Q: The target is a bacterial 2'-5' RNA ligase family protein: MESQQPESAIVIPVPEAEALVGAWRMRYDPVAEHGVPAHVTLLYPFCPPNGIDEALVEDLARVVAGFEPFDFELNGVSRFPLITWLVPSPAERFIAITEAIVACFPEFPPYCGRFDDIVPHLTVIHGHDRPDEYPAVDAEFRRRIAGHLPLKARAGEVQLMVSNADQTWSVEAKLALGTRR

The starting minibinder is: MKFSYEDFRNSKAISKFLDRLKERIDELKRRLEEEGEDEEIEREIKRLERIYYFILDALGPYLDKQ

Backbone model:
Amino acid sequence: MESQQPESAIVIPVPEAEALVGAWRMRYDPVAEHGVPAHVTLLYPFCPPNGIDEALVEDLARVVAGFEPFDFELNGVSRFPLITWLVPSPAERFIAITEAIVACFPEFPPYCGRFDDIVPHLTVIHGHDRPDEYPAVDAEFRRRIAGHLPLKARAGEVQLMVSNADQTWSVEAKLALGTRR
Amino acid sequence: MKFSYEDFRNSKAISKFLDRLKERIDELKRRLEEEGEDEEIEREIKRLERIYYFILDALGPYLDKQ
Repeated sequence: MESQQPESAIVIPVPEAEALVGAWRMRYDPVAEHGVPAHVTLLYPFCPPNGIDEALVEDLARVVAGFEPFDFELNGVSRFPLITWLVPSPAERFIAITEAIVACFPEFPPYCGRFDDIVPHLTVIHGHDRPDEYPAVDAEFRRRIAGHLPLKARAGEVQLMVSNADQTWSVEAKLALGTRR
Repeated sequence: MKFSYEDFRNSKAISKFLDRLKERIDELKRRLEEEGEDEEIEREIKRLERIYYFILDALGPYLDKQ
């Protein structure tokens, strides 16, 4: 189970969300407990950690630098089955970055090779472990977050995250969005 | 337990992988309860949970399409 495990991800951190969702995520999102701050995932799984070298990171950095930093809002609360998440809007910039990364690294496609199904999202609550409790947790979250959205945020950095020996997800590389001409 | 990127391209295959992950996590948790503290078991549970929940988050947009 070691050499091929899906233990890296490419994300955009959203520190602006931490005041609103950080405590919720620590309680209801095990990914937060495992060291991942509030974020929007661009691509998962990405290259296994033992395949990440300086050349790969340089190529990824070049792709990311091709996109300008951009403002967005978390402007709603939505659901997948047993998952409560905040809606980043507009979604198109996140999707475009994912498409560019996959074009550079076609061996790591999005789920089922489906670009038309990419839905950027900031997860707050996973209910999978306690599905009977999830509807009440979701409803309480929606009540507590009411009036705090939209929340303004800025995407200026992409992070390559890996699972590491200290049993957490950690940042392997921080990759700045750049200026296009 | 082996992950393949081909499995991630197939919803039935990744769903079976998630089921096997959950079964393994639950088994290790039962062993920990029966045997008491075991640092090696605790580390493996954490490792498998890191994978399990990240997969669930990534599959979120696609869960309604099963």

A: The structures and binding effects here are model predictions, and experiments might show something different.

Q: What does Arg50Lys/Tyr52Arg do to the binder?

A: It is expected to reduce affinity greatly. In helix 3, Arg50 lies against the target's His34, Gln167 and Trp169 and hydrogen-bonds to Ser163 and the Gln167 backbone, while binder Tyr52 only grazes target His128. The mutant cannot be placed reliably. Lysine keeps the charge but probably cannot reproduce arginine's hydrogen bonds, though either change could be responsible.

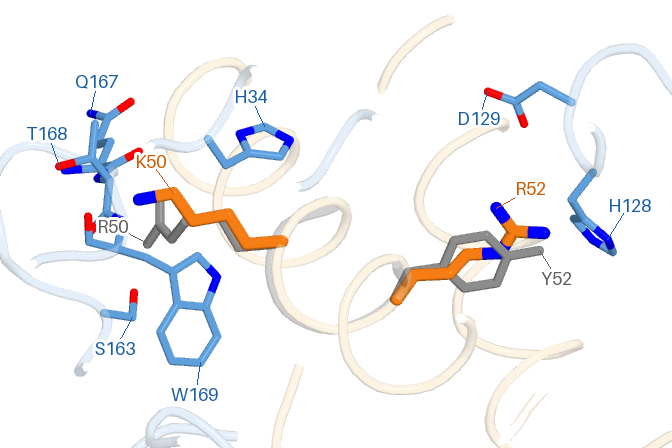
Arg50Lys/Tyr52Arg, with old side chains gray, new ones orange, and target residues including His34, His128 and Trp169 blue. Throughout, dashed lines are the polar contacts of just the one model drawn; only those that persist from model to model count as bonds in the text.

Q: What about Phe8Thr?

A: This is computed to be unfavorable. Phe8, in helix 1, rests on target Pro45, and with threonine the binder's position is uncertain. A small polar side chain probably covers the proline ring poorly.

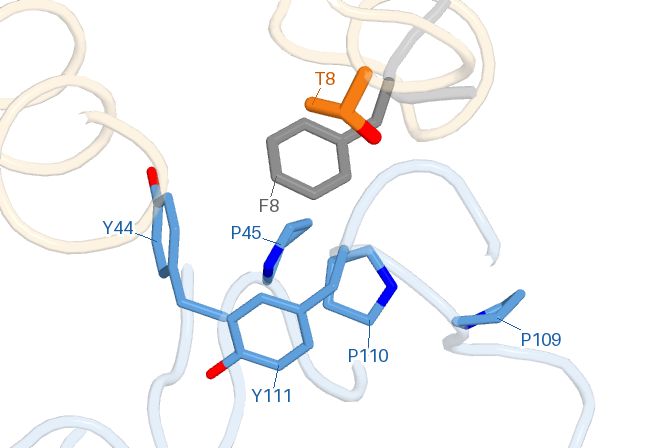
Phe8Thr with target Tyr44, Pro45 and Tyr111.

Q: How does Tyr5Trp/Ala58Ile fare?

A: The modelled interface deteriorates sharply. Tyr5, in helix 1, touches target Pro45, Phe46, Pro48 and Phe108 and hydrogen-bonds to the Phe46 backbone. Ala58, in helix 3, meets target Tyr44. No dependable complex emerges, perhaps because the hydroxyl is gone or because either larger side chain crowds its site.

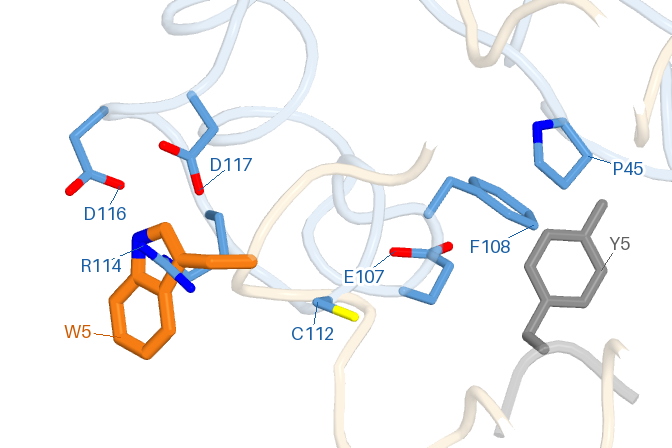
Tyr5Trp with target Pro45, Glu107 and Phe108.

Q: And Phe3Val/Lys65Tyr?

A: There is a large predicted loss. In loops at opposite ends of the binder, Phe3 contacts target Pro6 and Lys65 forms a salt bridge with target Asp117. Valine offers less surface and tyrosine has no positive charge. Either could matter, but the new contacts are unresolved.

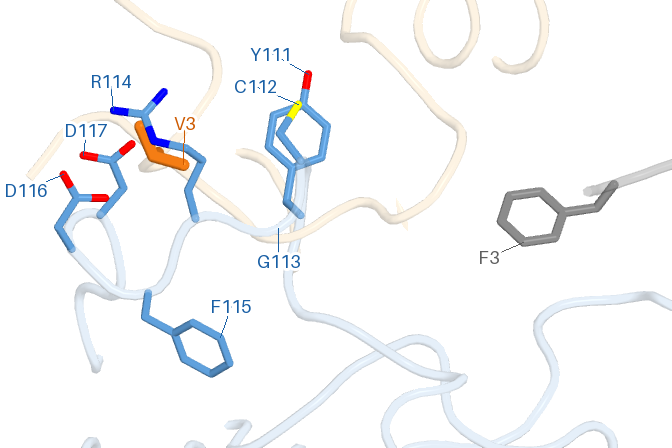
Phe3Val with the target stretch from Tyr111 to Asp117.

Q: What happens with Ile55Tyr/Gly60Ser?

A: The pair is computed to be strongly unfavorable. Along helix 3, Ile55 sits against target Tyr44, and Gly60 skims target Phe80 and Ile83. The mutant has no convincing placement. Both changes add bulk and a hydroxyl, possibly where there is little room.

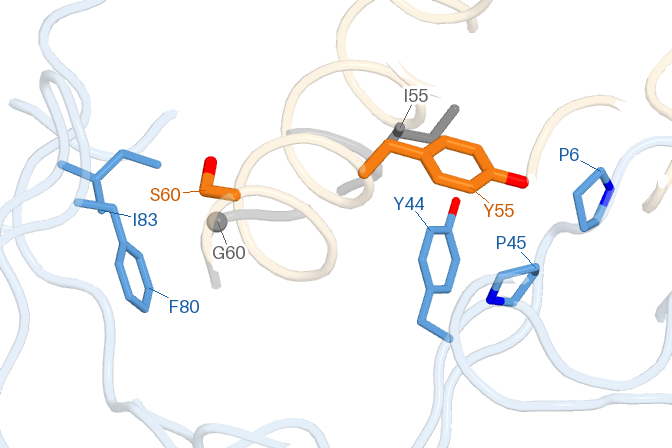
Ile55Tyr/Gly60Ser with target Tyr44, Phe80 and Ile83.

Q: What comes of Lys22Arg/Leu63Ser?

A: Affinity is expected to fall steeply. Lys22, in helix 2, has no lasting target contact, whereas Leu63, in helix 3, leans on target Pro81. Losing that hydrophobic contact is a plausible cause, but the changes come together and the resulting complex is ill defined.

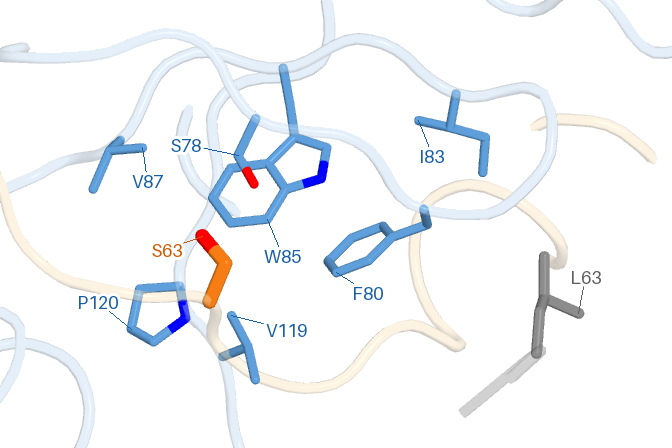
Leu63Ser with target Phe80, Ile83 and Trp85.

Q: And Lys22Arg/Leu56Phe?

A: This also brings a large predicted loss. Leu56, in helix 3, contacts target His128, and a rigid ring may fit there less easily. The mutant's placement is unclear, however, and since this pair and the previous one share Lys22Arg, that change remains a possible cause.

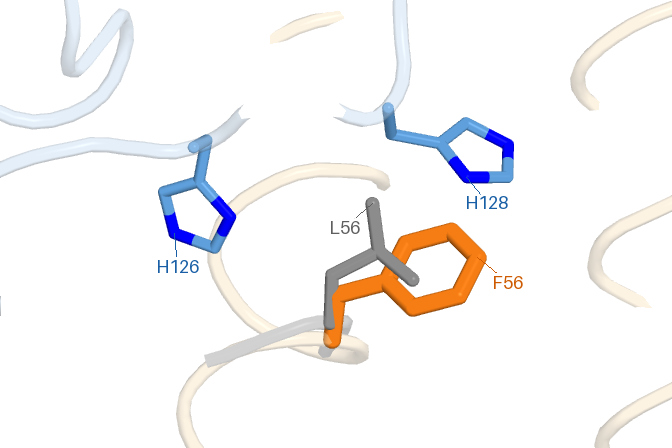
Leu56Phe with target His126 and His128.

Q: What does Ile14Leu/Asp64Glu do?

A: It is expected to enhance affinity, and the mutant replaces the starting design as the running best. Position 14, in helix 2, loses steady contact with target Tyr111, while position 64, in helix 3, moves from target Pro81 to Phe80. Binder Asp57 now hydrogen-bonds to target His121 through its side chain instead of its backbone, and binder Ala58 eases away from target Tyr44. Glutamate's extra reach may help seat the helix, though neither change can be credited alone.

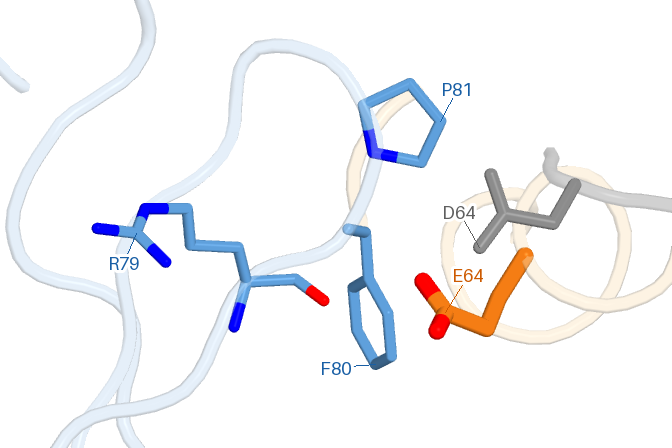
Asp64Glu with target Arg79, Phe80 and Pro81.

Q: How about Phe54Ser/Tyr62Ala?

A: The modelled interface deteriorates severely, leaving no trustworthy arrangement. Both positions are in helix 3. Phe54 nestles among target Ala9, Val31, Val36, Tyr44 and Trp169, while Tyr62 has no consistent partner in the running best. Serine would leave that hydrophobic pocket largely empty, which seems the likelier cause.

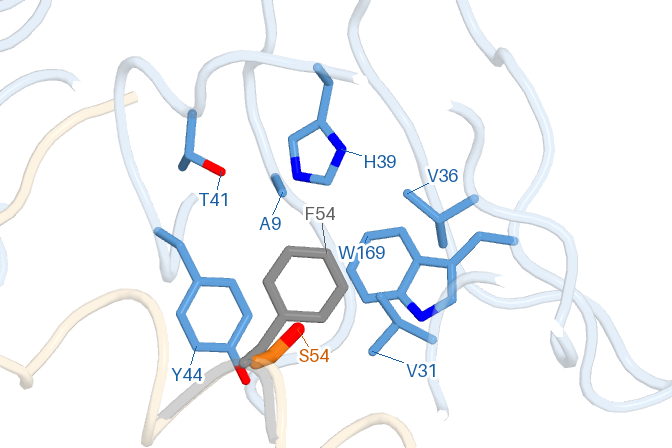
Phe54Ser with target Ala9, Val31, Val36, Tyr44 and Trp169.

Q: What is the effect of Asn10Arg/Glu64Asp?

A: It is computed to be highly unfavorable. Asn10 is a loop residue without regular target contact, and Glu64 touches target Phe80. The new contacts are uncertain. The shorter aspartate may miss Phe80, but the starting design accommodates it, so the arginine may contribute too.

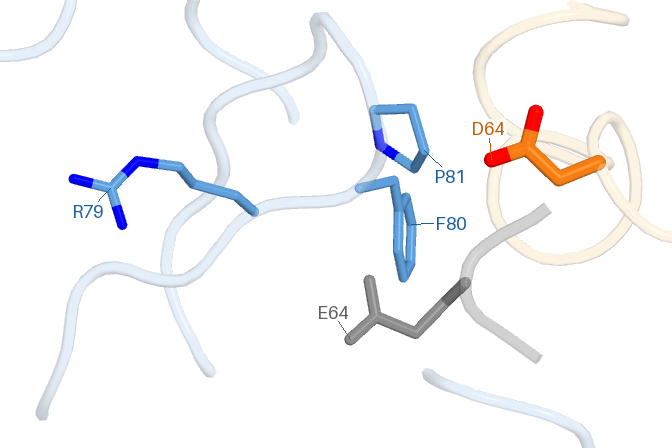
Glu64Asp with target Arg79, Phe80 and Pro81.

Q: And Phe54Leu on its own?

A: The predicted loss is large. With leucine in place of the ring that contacts target Ala9, Val31, Val36, Tyr44 and Trp169, the binder finds no clear seat. Hydrophobic character alone appears insufficient, and the pocket probably needs phenylalanine's size and flat aromatic face.

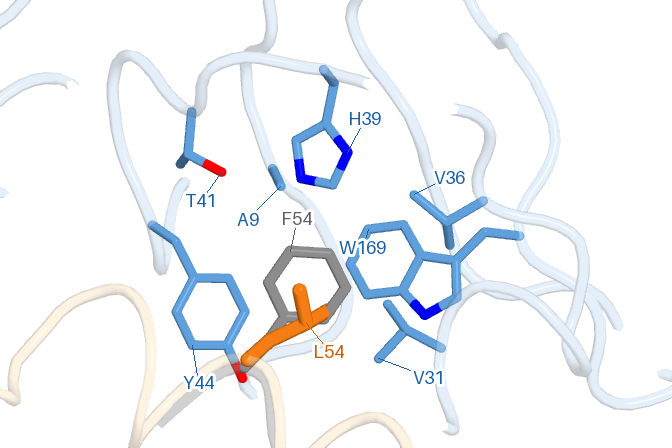
Phe54Leu with target Val31, Val36, Tyr44 and Trp169.

Q: What about Tyr5Trp/Phe8Leu?

A: This mutant is expected to reduce affinity. The binder shifts, and Trp5 touches target Glu7 and Pro45, giving up tyrosine's contacts with Gln4, Phe46, Pro48 and Phe108 and its hydrogen bond to the Phe46 backbone. Leu8 keeps target Pro45 and Tyr111 and adds Tyr44, while binder Phe3 leaves target Pro6. The lost contacts point toward position 5 without proving it responsible.

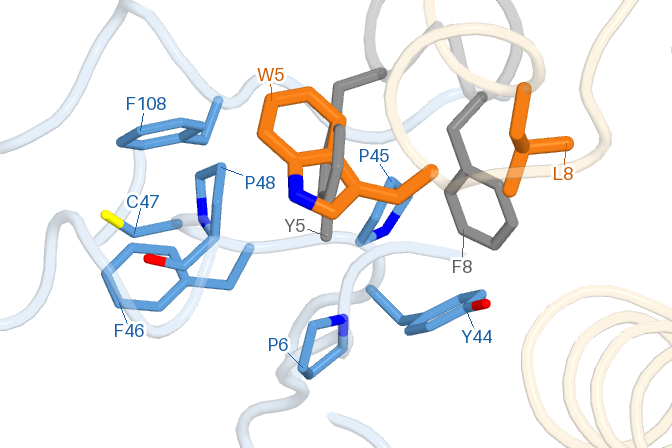
Tyr5Trp/Phe8Leu with target Tyr44, Pro45, Phe46 and Phe108.

Q: How does Asp57Ser/Ala58Ile turn out?

A: It is computed to be very unfavorable, with no reliable binding geometry. Asp57 hydrogen-bonds to target His121 and Thr123, and serine may be too short to bridge them. Ala58 only brushes target Tyr44 and Tyr111. Both mutants containing Ile58 fare much worse, which suggests crowding, although that change is not isolated.

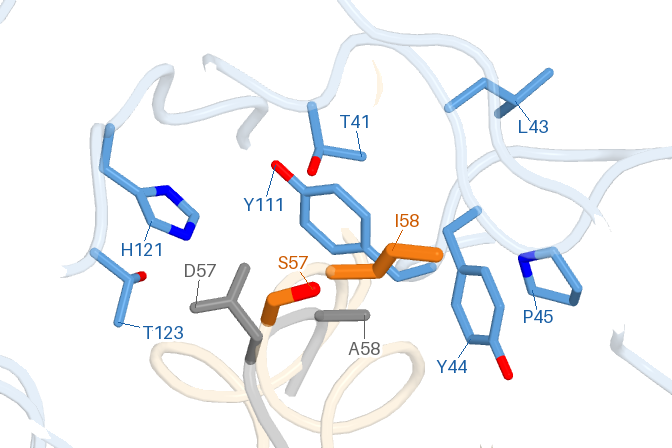
Asp57Ser/Ala58Ile with target Tyr44, His121 and Thr123.

Q: What follows from Lys2Asn/Gly60Leu?

A: A steep drop in affinity is predicted. Lys2, in the opening loop, makes no sustained contact, and Gly60 lightly touches target Phe80. The mutant cannot be positioned with confidence. Together with the earlier serine, leucine hints that position 60 has little space, though each comes with a second change.

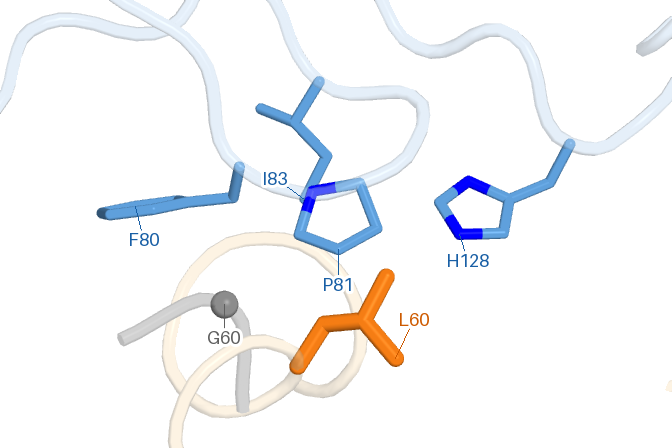
Gly60Leu with target Phe80, Pro81 and Ile83.

Q: And Glu64Lys?

A: The modelled interface deteriorates greatly. Glu64 lies against target Phe80, and where the lysine would sit is unresolved. Reversing the charge near target Arg79 could cause repulsion, though the glutamate shows no salt bridge to it.

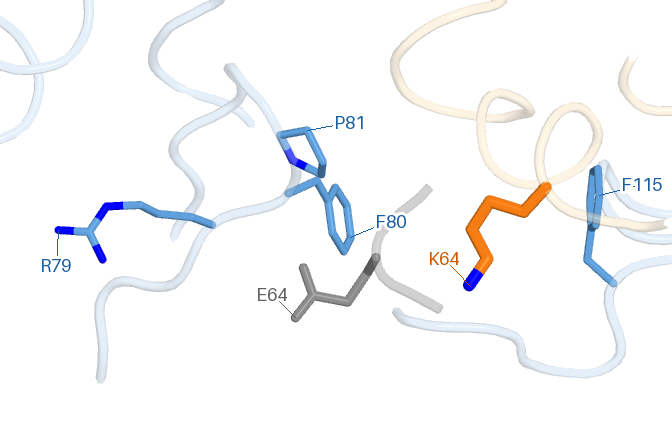
Glu64Lys with target Arg79, Phe80 and Pro81.

Q: What happens with Asn10Ser/Ser11Pro?

A: There is a predicted gain, making this mutant the running best. Neither old residue holds a target contact, nor does Pro11 here, and Ser10 just grazes target Cys112. Elsewhere, binder Phe3 gains target Gln5, binder Phe8 gains target Pro6, and the backbone of binder Arg50 hydrogen-bonds to target Trp169. Some packing against target Phe46, Pro109 and His34 is lost. Proline may stiffen the start of helix 2, but its effect cannot be separated from the serine's.

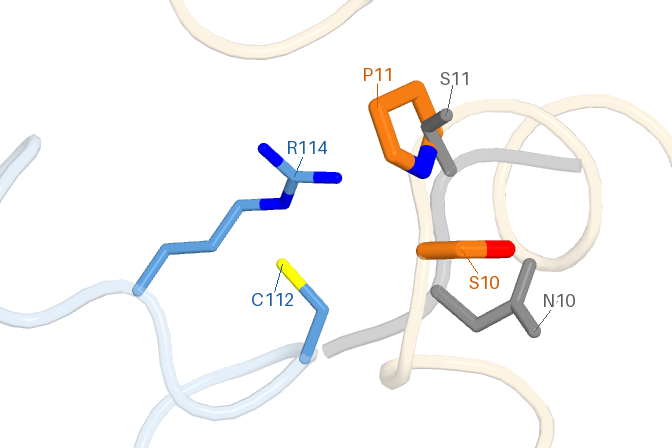
Asn10Ser/Ser11Pro with target Cys112 and Arg114.

Q: How about Phe17Leu?

A: The modelled interface improves, and the change joins the running best. Neither side chain at this helix 2 position steadily touches the target, yet binder Tyr5 gains contact with target Gln5 and hydrogen bonds to Gln4 and the Gln5 backbone. The effect looks indirect, perhaps through repacking within the binder.

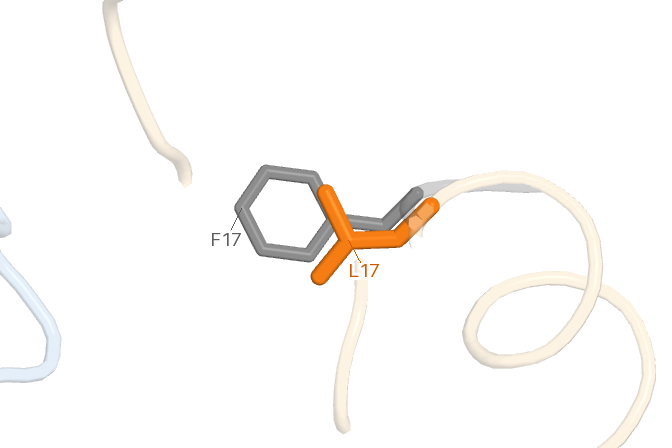
Phe17Leu, with no target residue near enough to draw.

Q: What does Lys2Ser do?

A: Predicted affinity is essentially unchanged, so the running best keeps Lys2. Neither side chain engages the target consistently. Binder Glu64 loses its contact with target Phe80, with no evident cost.

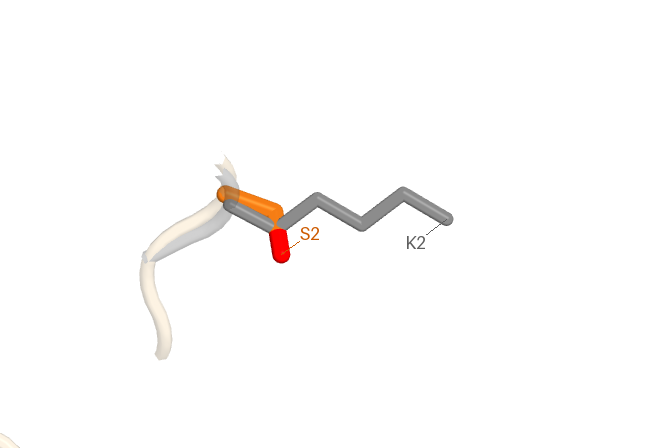
Lys2Ser, with no target residue close enough to show.

Q: Which design is best overall?

A: The one carrying Asn10Ser/Ser11Pro/Ile14Leu/Phe17Leu/Asp64Glu. It shows a large predicted gain over the start, and its interface is modelled with confidence. In that complex, binder Pro11 and Leu14 both touch target Tyr111, although neither does so steadily when introduced.

Its sequence is: MKFSYEDFRSPKALSKLLDRLKERIDELKRRLEEEGEDEEIEREIKRLERIYYFILDALGPYLEKQ

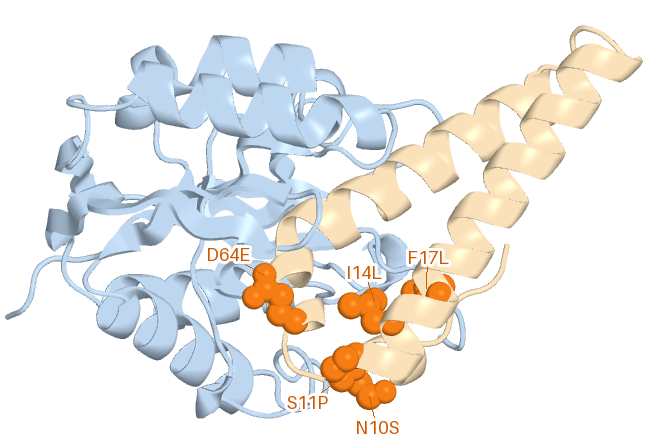
The whole final complex, with the target pale blue, the binder pale orange and side chains that differ from the start as orange spheres.

Q: What does this target want from a binder?

A: The predictions favor an interface carried mainly by helix 3. The clearest preference is for aromatic Phe54 in the pocket of target Ala9, Val31, Val36, Tyr44 and Trp169. Contacts and paired changes also support Arg50 for hydrogen bonds around target Ser163 and Gln167, and Asp57 for those to target His121 and Thr123. On similar evidence, the binder does best with aliphatic side chains at 55, 56 and 63, small residues at 58 and 60, glutamate at 64, and Lys65 beside target Asp117.

In helix 1, they favor aromatic Tyr5 and Phe8 over target Pro6 and Pro45, with the tyrosine hydrogen-bonding to the target backbone. Changes at the edge of the interface or away from it, such as Ser10 with Pro11, or Leu17, can add predicted affinity. They argue against shrinking Phe54, putting a small polar residue at 8 or a positive charge at 64, and, less certainly, adding bulk at 5, 58 or 60.